Client: How does a nanobody grip a site where positive and negative charges sit beside hydrophobic patches? My target is ADP-ribosyl-(dinitrogen reductase) hydrolase from Pseudomonadota.

Target sequence: MRMFLSPATRQKLARTDHNVTEQEIIQCFANRDRVFLTDTRPEHQTPVPTQWFVSETDYGRKLKVVFICDPASKIVDIKSAYPAAPEVERIYTKYASLLT

Starting nanobody: EVQLVESGGRLVRTGGSLRLSCAASGYTDSIYVDGWFRQAPGKEREVVAAINNSGGSTWYADSVKGRFTISRDNAKNTVYLQMNSLKPEDTAVYYCARSYLDSPDDLDDDDYDYWGQGTQVTVSS

A model of the two together, with the target as the first chain:
Amino acid sequence: MRMFLSPATRQKLARTDHNVTEQEIIQCFANRDRVFLTDTRPEHQTPVPTQWFVSETDYGRKLKVVFICDPASKIVDIKSAYPAAPEVERIYTKYASLLT
Amino acid sequence: EVQLVESGGRLVRTGGSLRLSCAASGYTDSIYVDGWFRQAPGKEREVVAAINNSGGSTWYADSVKGRFTISRDNAKNTVYLQMNSLKPEDTAVYYCARSYLDSPDDLDDDDYDYWGQGTQVTVSS
């Protein structure tokens, strides 16, 4: 997986309420057991849809990860990552099918 | 599950005032931030103002500082955006949103978890 974190994303992840490392994001992708969800807000201006998921780090930290994947380059551009509130995890589990 | 419903958008003249309301439903024990975003035709959605769940901390985009005020009434579970000195450039669909983070500063739409349906504000010259 080729992952990109912009300077703005790196600054955001360093916030106390995020406090997420690049390694934790890599672990969340590797540990994912459900499909990605697409942000379906009535936004018509994103040519590549924003996707998100909830997963765990190797030590059980549950994170929401938000990204865009360029279909041509397959680069995963991380837009945000932060601890998944119980409300967010419930929504993800409700709508995201398990990977088989 | 939290639901957010905006109201109050309408047509106003330049220099006028308008108050938007965002009624939230659903229970949470989590700390959160509520924000107002806007999206003008052909433009990206941008954060306008944000407020934490207690009301003690607020944030404003530079384009609205001094003109817009975000506030909340927790007895009504409602967030307000008071918009004064309106300009044609303020014409947009306004959305409220909720993030389960603890500071309103420098969050963007990728940090918000729940969104309302939007309310149209139109400012005529």

Consultant: It has to pair charges and cover nonpolar surface at once. Every structure and outcome here is a model's prediction, untested by experiment. Each candidate is built from and compared with the incumbent, the best design so far. Numbering is sequential along each chain, not by an antibody scheme.

Client: Tell me whether S30->R in CDR1, with L101->N and S103->Y in CDR3, affects binding.

Consultant: It seems to: predicted binding weakens greatly. Originally, S30 hydrogen-bonds to target E87, L101 rests against target D17, H18 and Y82, and S103 makes a backbone hydrogen bond with target R15. The candidate cannot be placed reliably, and no single edit can be blamed.

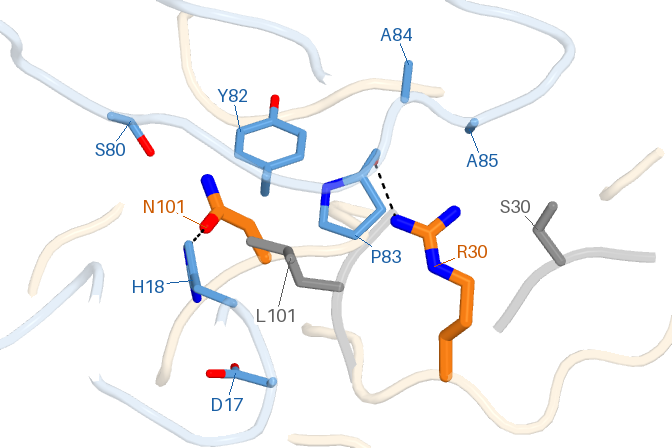
L101->N and S30->R with target D17, H18 and Y82; old side chains are gray, new ones orange and target residues blue. In every panel, a dashed line is a polar contact in that particular model; the text follows the consensus of the predictions, so the two can differ.

Client: How does a candidate with D102->S, D105->G and D113->Y, all in CDR3, fare?

Consultant: Far worse, by prediction. D102 and D105 make backbone hydrogen bonds with target D17 and R15 respectively, while D113 forms a salt bridge with target K64. The new arrangement is uncertain, and the edits' effects cannot be separated.

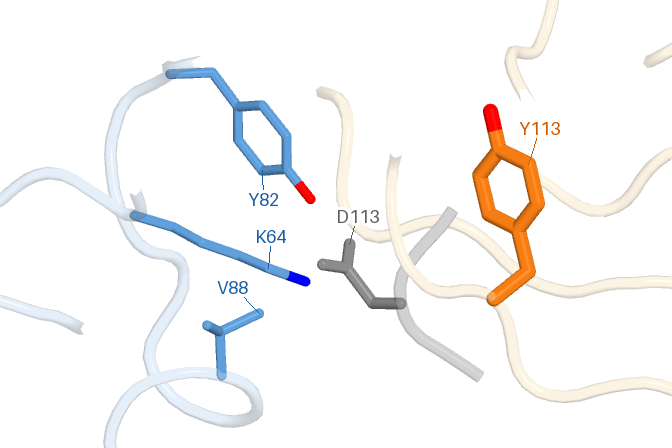
D113->Y with target K64, Y82 and V88.

Client: Does D113->V alone bind less well than the incumbent?

Consultant: Yes, it is predicted to. Besides pairing with target K64, D113 hydrogen-bonds to target Y82 and touches V88 nearby. Valine's placement is unclear, but it offers neither charge nor a hydrogen-bonding side chain, which probably explains the loss.

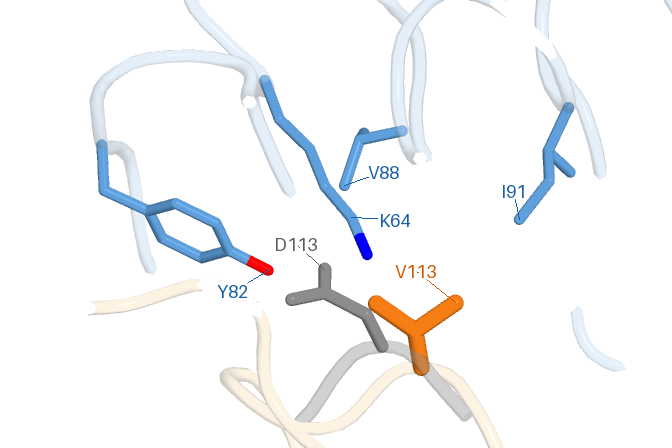
D113->V with target K64, Y82, V88 and I91.

Client: Evaluate L101->Y.

Consultant: It probably underperforms the incumbent by a wide margin. Leucine fits against target D17, H18 and Y82, where a large, rigid ring may lack room. That is an inference, since no dependable complex emerges.

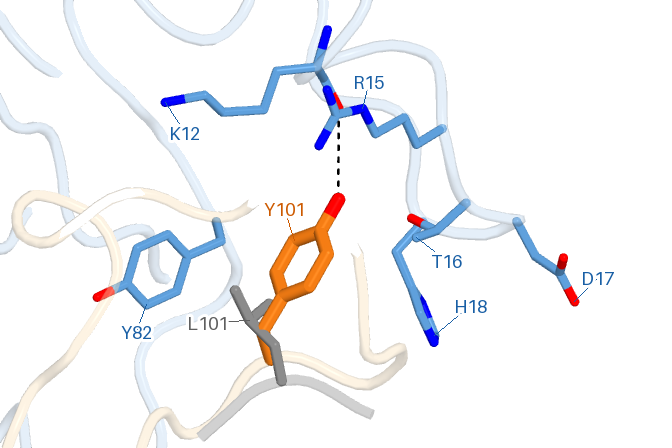
L101->Y with target D17, H18 and Y82.

Client: True or false: D111->F, in CDR3, loosens binding.

Consultant: True, modelled binding is much weaker. D111 forms a salt bridge with target K12, a hydrogen bond with target S80 and a backbone hydrogen bond with target Y82. Phenylalanine has no settled placement, and its nonpolar ring cannot do a carboxylate's work.

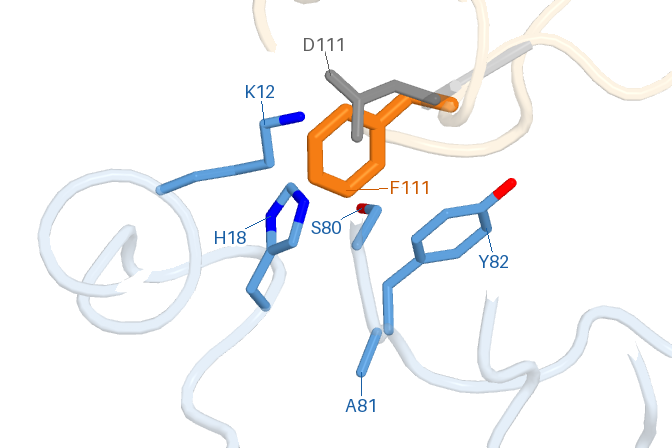
D111->F overlaid on the earlier design's pose, with target K12, S80 and Y82.

Client: Tell me whether D111->A affects binding.

Consultant: Predicted binding falls sharply, again without a trustworthy structure. Alanine is too small to crowd target K12 or S80, so losing the aspartate's polar bonds seems a better explanation than bulk for both edits.

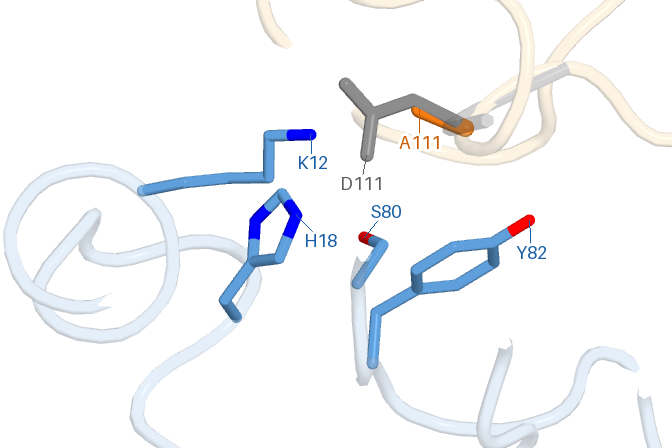
D111->A overlaid on the earlier design's pose, with target K12, S80 and Y82.

Client: Briefly, how does L107->Q in CDR3 fare?

Consultant: About equally in the predictions, so the incumbent stays. Leucine only grazes target R15 and H18, whereas glutamine hydrogen-bonds to target D17. Binder D109 gains a salt bridge with target R41, but binder D105 loses its backbone bond and like charges draw closer. These changes may cancel.

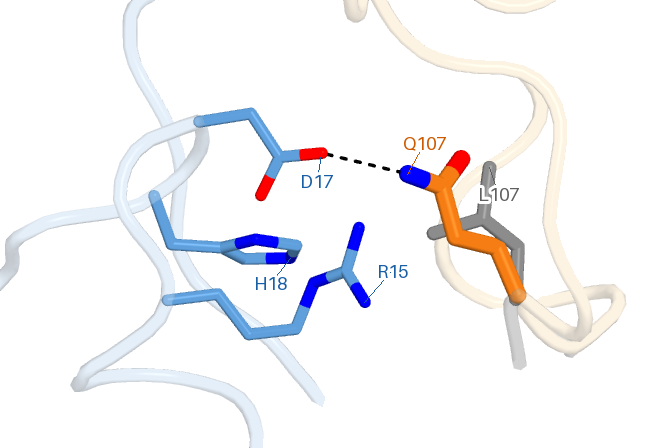
L107->Q with target R15, D17 and H18.

Client: Does combining Y100->N, S103->Q and D111->W weaken binding?

Consultant: Yes, the computed loss is large. Y100 ordinarily lies against target A85, E87 and V88, and S103 bonds with target R15. No reliable complex is available; losing D111 might suffice, though it isn't isolated here.

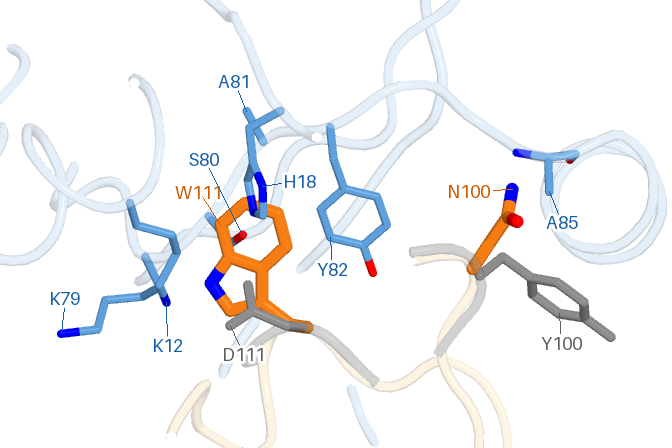
D111->W and Y100->N overlaid on the earlier design's pose, with target K12, Y82 and A85.

Client: Evaluate L101->N by itself.

Consultant: It probably outperforms the incumbent, and replaces it. Asparagine keeps leucine's contact with target D17 and Y82 and adds a hydrogen bond to target H18. A similarly sized amide plausibly suits this partly polar spot. The first candidate's loss therefore probably involves its other edits.

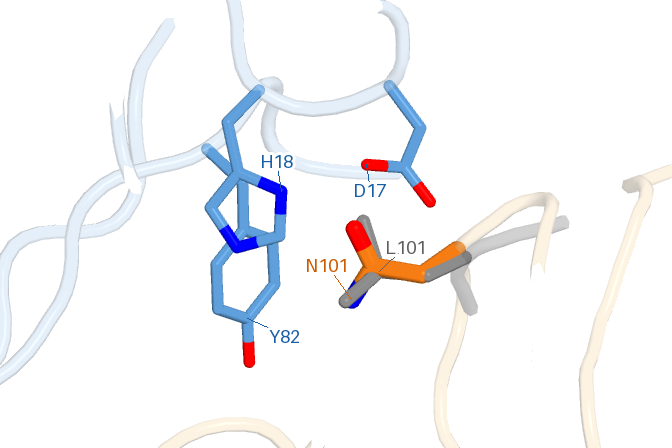
L101->N with target D17, H18 and Y82.

Client: True or false: adding D105->S makes binding less tight.

Consultant: True, as modelled. The backbone hydrogen bond with target R15 dwindles to a faint touch. Binder N101 also loses its bond to target H18, and binder D102 lets go of target D17, suggesting that the acid helps position this stretch of loop.

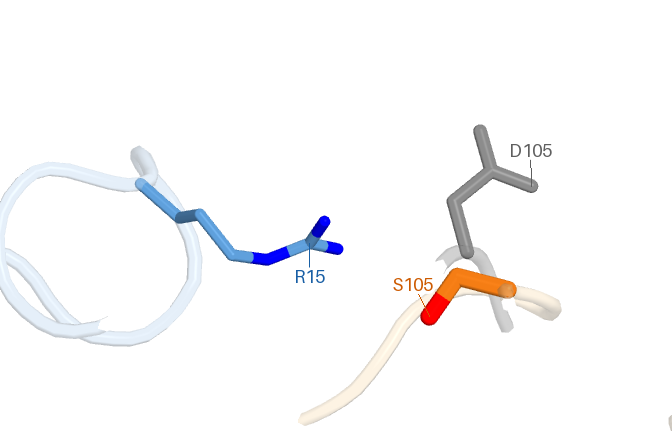
D105->S with target R15.

Client: Tell me whether D102->R affects binding.

Consultant: It seems to: expected binding drops steeply. D102 lies against target D17 and makes a backbone hydrogen bond there. Arginine might look complementary to that acid, but target R15 is nearby and could repel it. With the structure unresolved, that remains tentative.

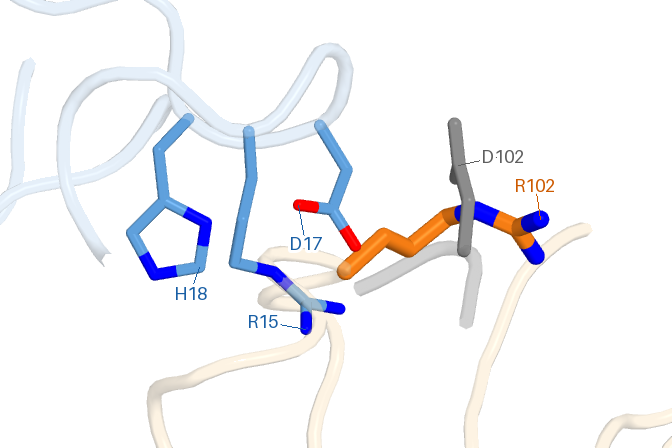
D102->R overlaid on the earlier design's pose, with target R15, D17 and H18.

Client: How does S103->P fare against the incumbent?

Consultant: It is predicted to fare far worse. S103 now makes backbone hydrogen bonds with target R15 and D17. Proline lacks an amide hydrogen and restricts the backbone, so it may disrupt that pairing, although its placement is uncertain.

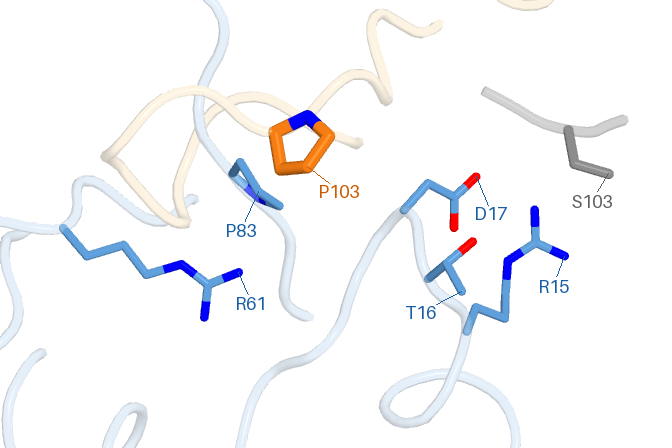
S103->P overlaid on the earlier design's pose, with target R15, T16 and D17.

Client: Does D110->Y, in CDR3, bind less well?

Consultant: No, it is predicted to bind better, and joins N101 in the incumbent. Tyrosine keeps aspartate's contacts with target V66 and K79 and reaches target T50. Its ring probably covers their nonpolar portions better. Framework R45 also gains a salt bridge with target E43.

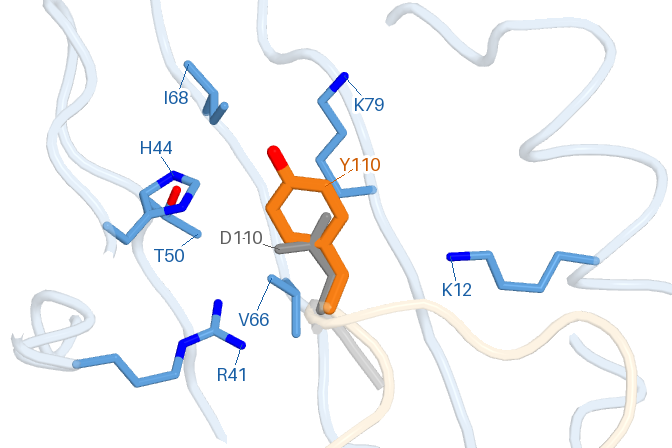
D110->Y with target T50, V66 and K79.

Client: Evaluate N101->R with D106->S and L107->I.

Consultant: The combination probably underperforms the incumbent. Arginine trades the hydrogen bond to target H18 for a salt bridge with target D17 and contact with target Y82, while binder D102 loses its hold on D17. Position 106 stays marginal, and isoleucine gives up leucine's contact with target R15. The new bridge apparently cannot offset the combined losses.

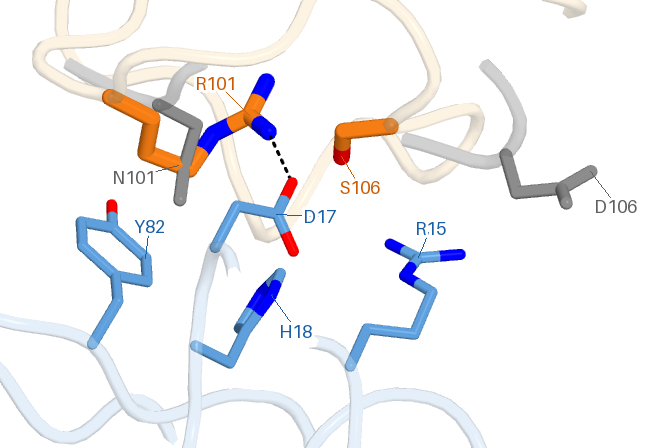
N101->R and D106->S with target R15, D17, H18 and Y82.

Client: True or false: G55->S in CDR2, with N101->L and D109->E in CDR3, binds less tightly.

Consultant: False; predicted binding is tighter, and all three edits carry forward. Leucine touches target D17 and Y82 but gives up the bond to target H18. Neither S55 nor E109 holds a steady contact, though D109 brushes target H44 beforehand. Framework W115 now meets H44, and framework R45 swaps its salt bridge with target E43 for a bond to that residue's backbone. These contacts don't clearly explain the gain, especially as asparagine beats leucine in the earlier single edit.

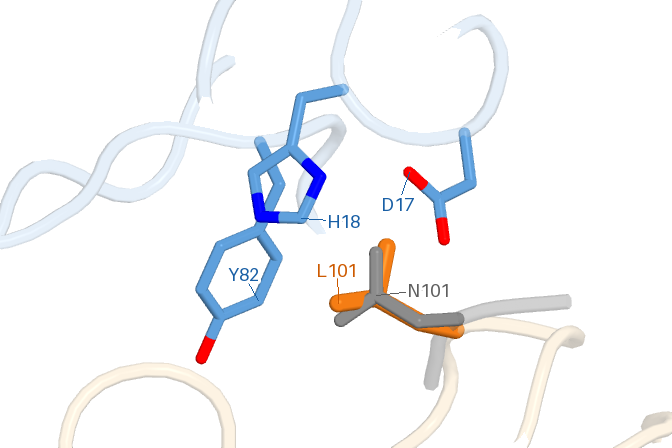
N101->L with target D17, H18 and Y82.

Client: Tell me whether D108->Q, D111->Q and Y114->W together affect binding.

Consultant: They seem to: modelled binding is far weaker. Both CDR3 aspartates pair with target K12, whereas Y114 only skims target R41, E87 and I91. Neutralizing the acids is the likeliest cause, but the edits come together and give no credible structure.

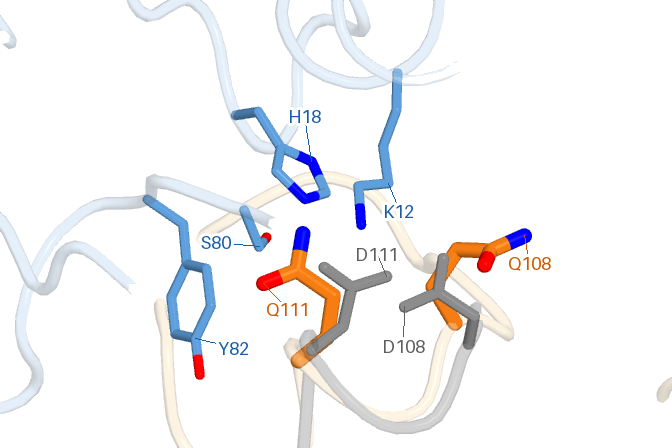
D111->Q and D108->Q overlaid on the earlier design's pose, with target K12, H18, S80 and Y82.

Client: How does D108->K fare?

Consultant: Far worse, the predictions say. The salt bridge with target K12 gives way to a glancing contact between lysines, which presumably repel. Binder D111 also loses a hydrogen bond to target H18, and renewed contacts at binder L101 and D102 don't appear to compensate.

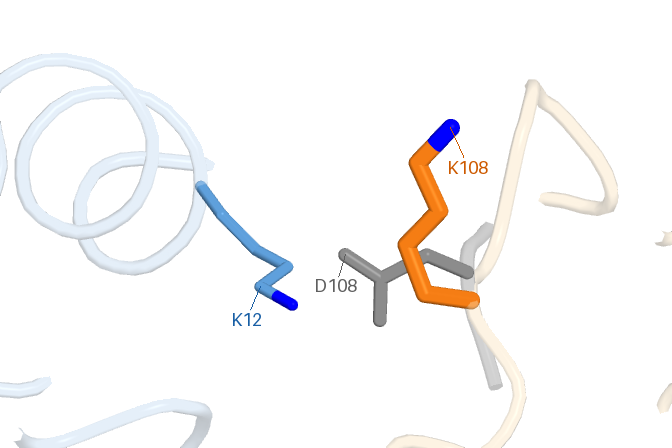
D108->K with target K12.

Client: Does D105->E bind less well than the incumbent?

Consultant: No, it is expected to bind about as well, and isn't adopted. Glutamate keeps the backbone hydrogen bond with target R15, while framework contacts shift. Given the serine result, charge may matter more here than length.

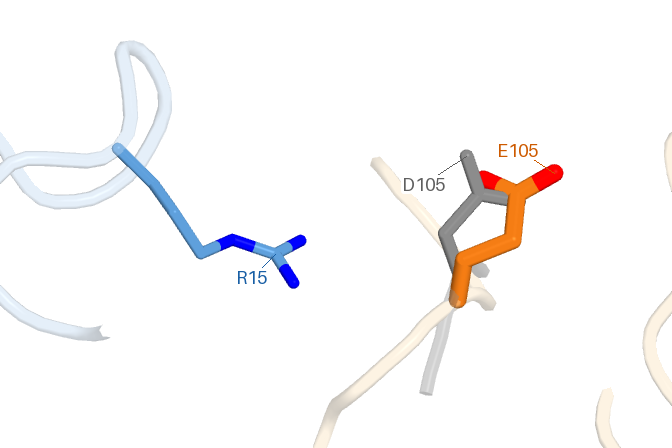
D105->E with target R15.

Client: Evaluate D102->W.

Consultant: It probably matches the incumbent, which stays. D102 now hardly reaches target D17; tryptophan rests on target T16 and D17 without evident benefit. Bulk seems tolerable, so arginine's problem may be charge, although that comparison involves a different incumbent.

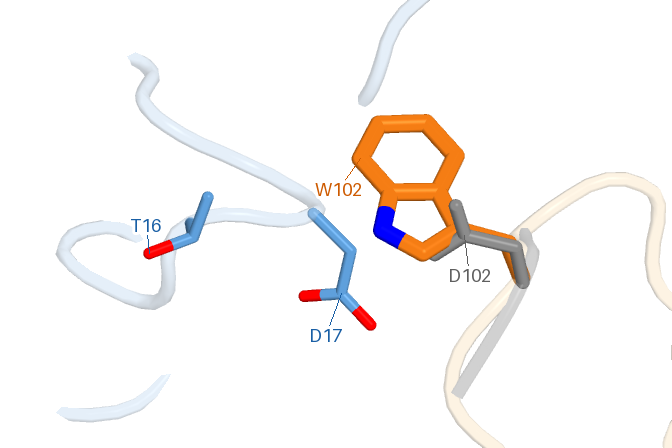
D102->W with target T16 and D17.

Client: Which design ranks highest overall?

Consultant: The one carrying G55->S, D109->E and D110->Y, with leucine back at 101. It is predicted to bind far better than the start, with a confidently modelled interface.

Its sequence: EVQLVESGGRLVRTGGSLRLSCAASGYTDSIYVDGWFRQAPGKEREVVAAINNSSGSTWYADSVKGRFTISRDNAKNTVYLQMNSLKPEDTAVYYCARSYLDSPDDLDEYDYDYWGQGTQVTVSS

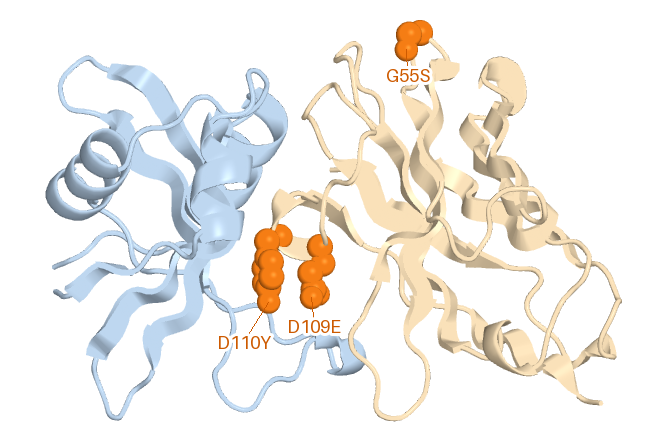
The final complex, with the target pale blue, the binder pale orange and side chains differing from the start as orange spheres.

Client: So what does this target want from a binder?

Consultant: The predictions favor a CDR3 anchored by acids: D108 and D111 against target K12, and D113 against target K64 and Y82. They favor tyrosine at 110 over target T50, V66 and K79, a medium-sized leucine or asparagine at 101, serine at 103 and either acid at 105. Binder T28, S30 and Y100 add contacts around target E87, and framework R45 and W115 around target H44, though none is varied alone.

They argue against stripping or reversing the anchoring charges, and against tyrosine at 101, arginine at 102, proline at 103 or serine at 105. Extra contacts from glutamine at 107 or tryptophan at 102 bring no predicted gain.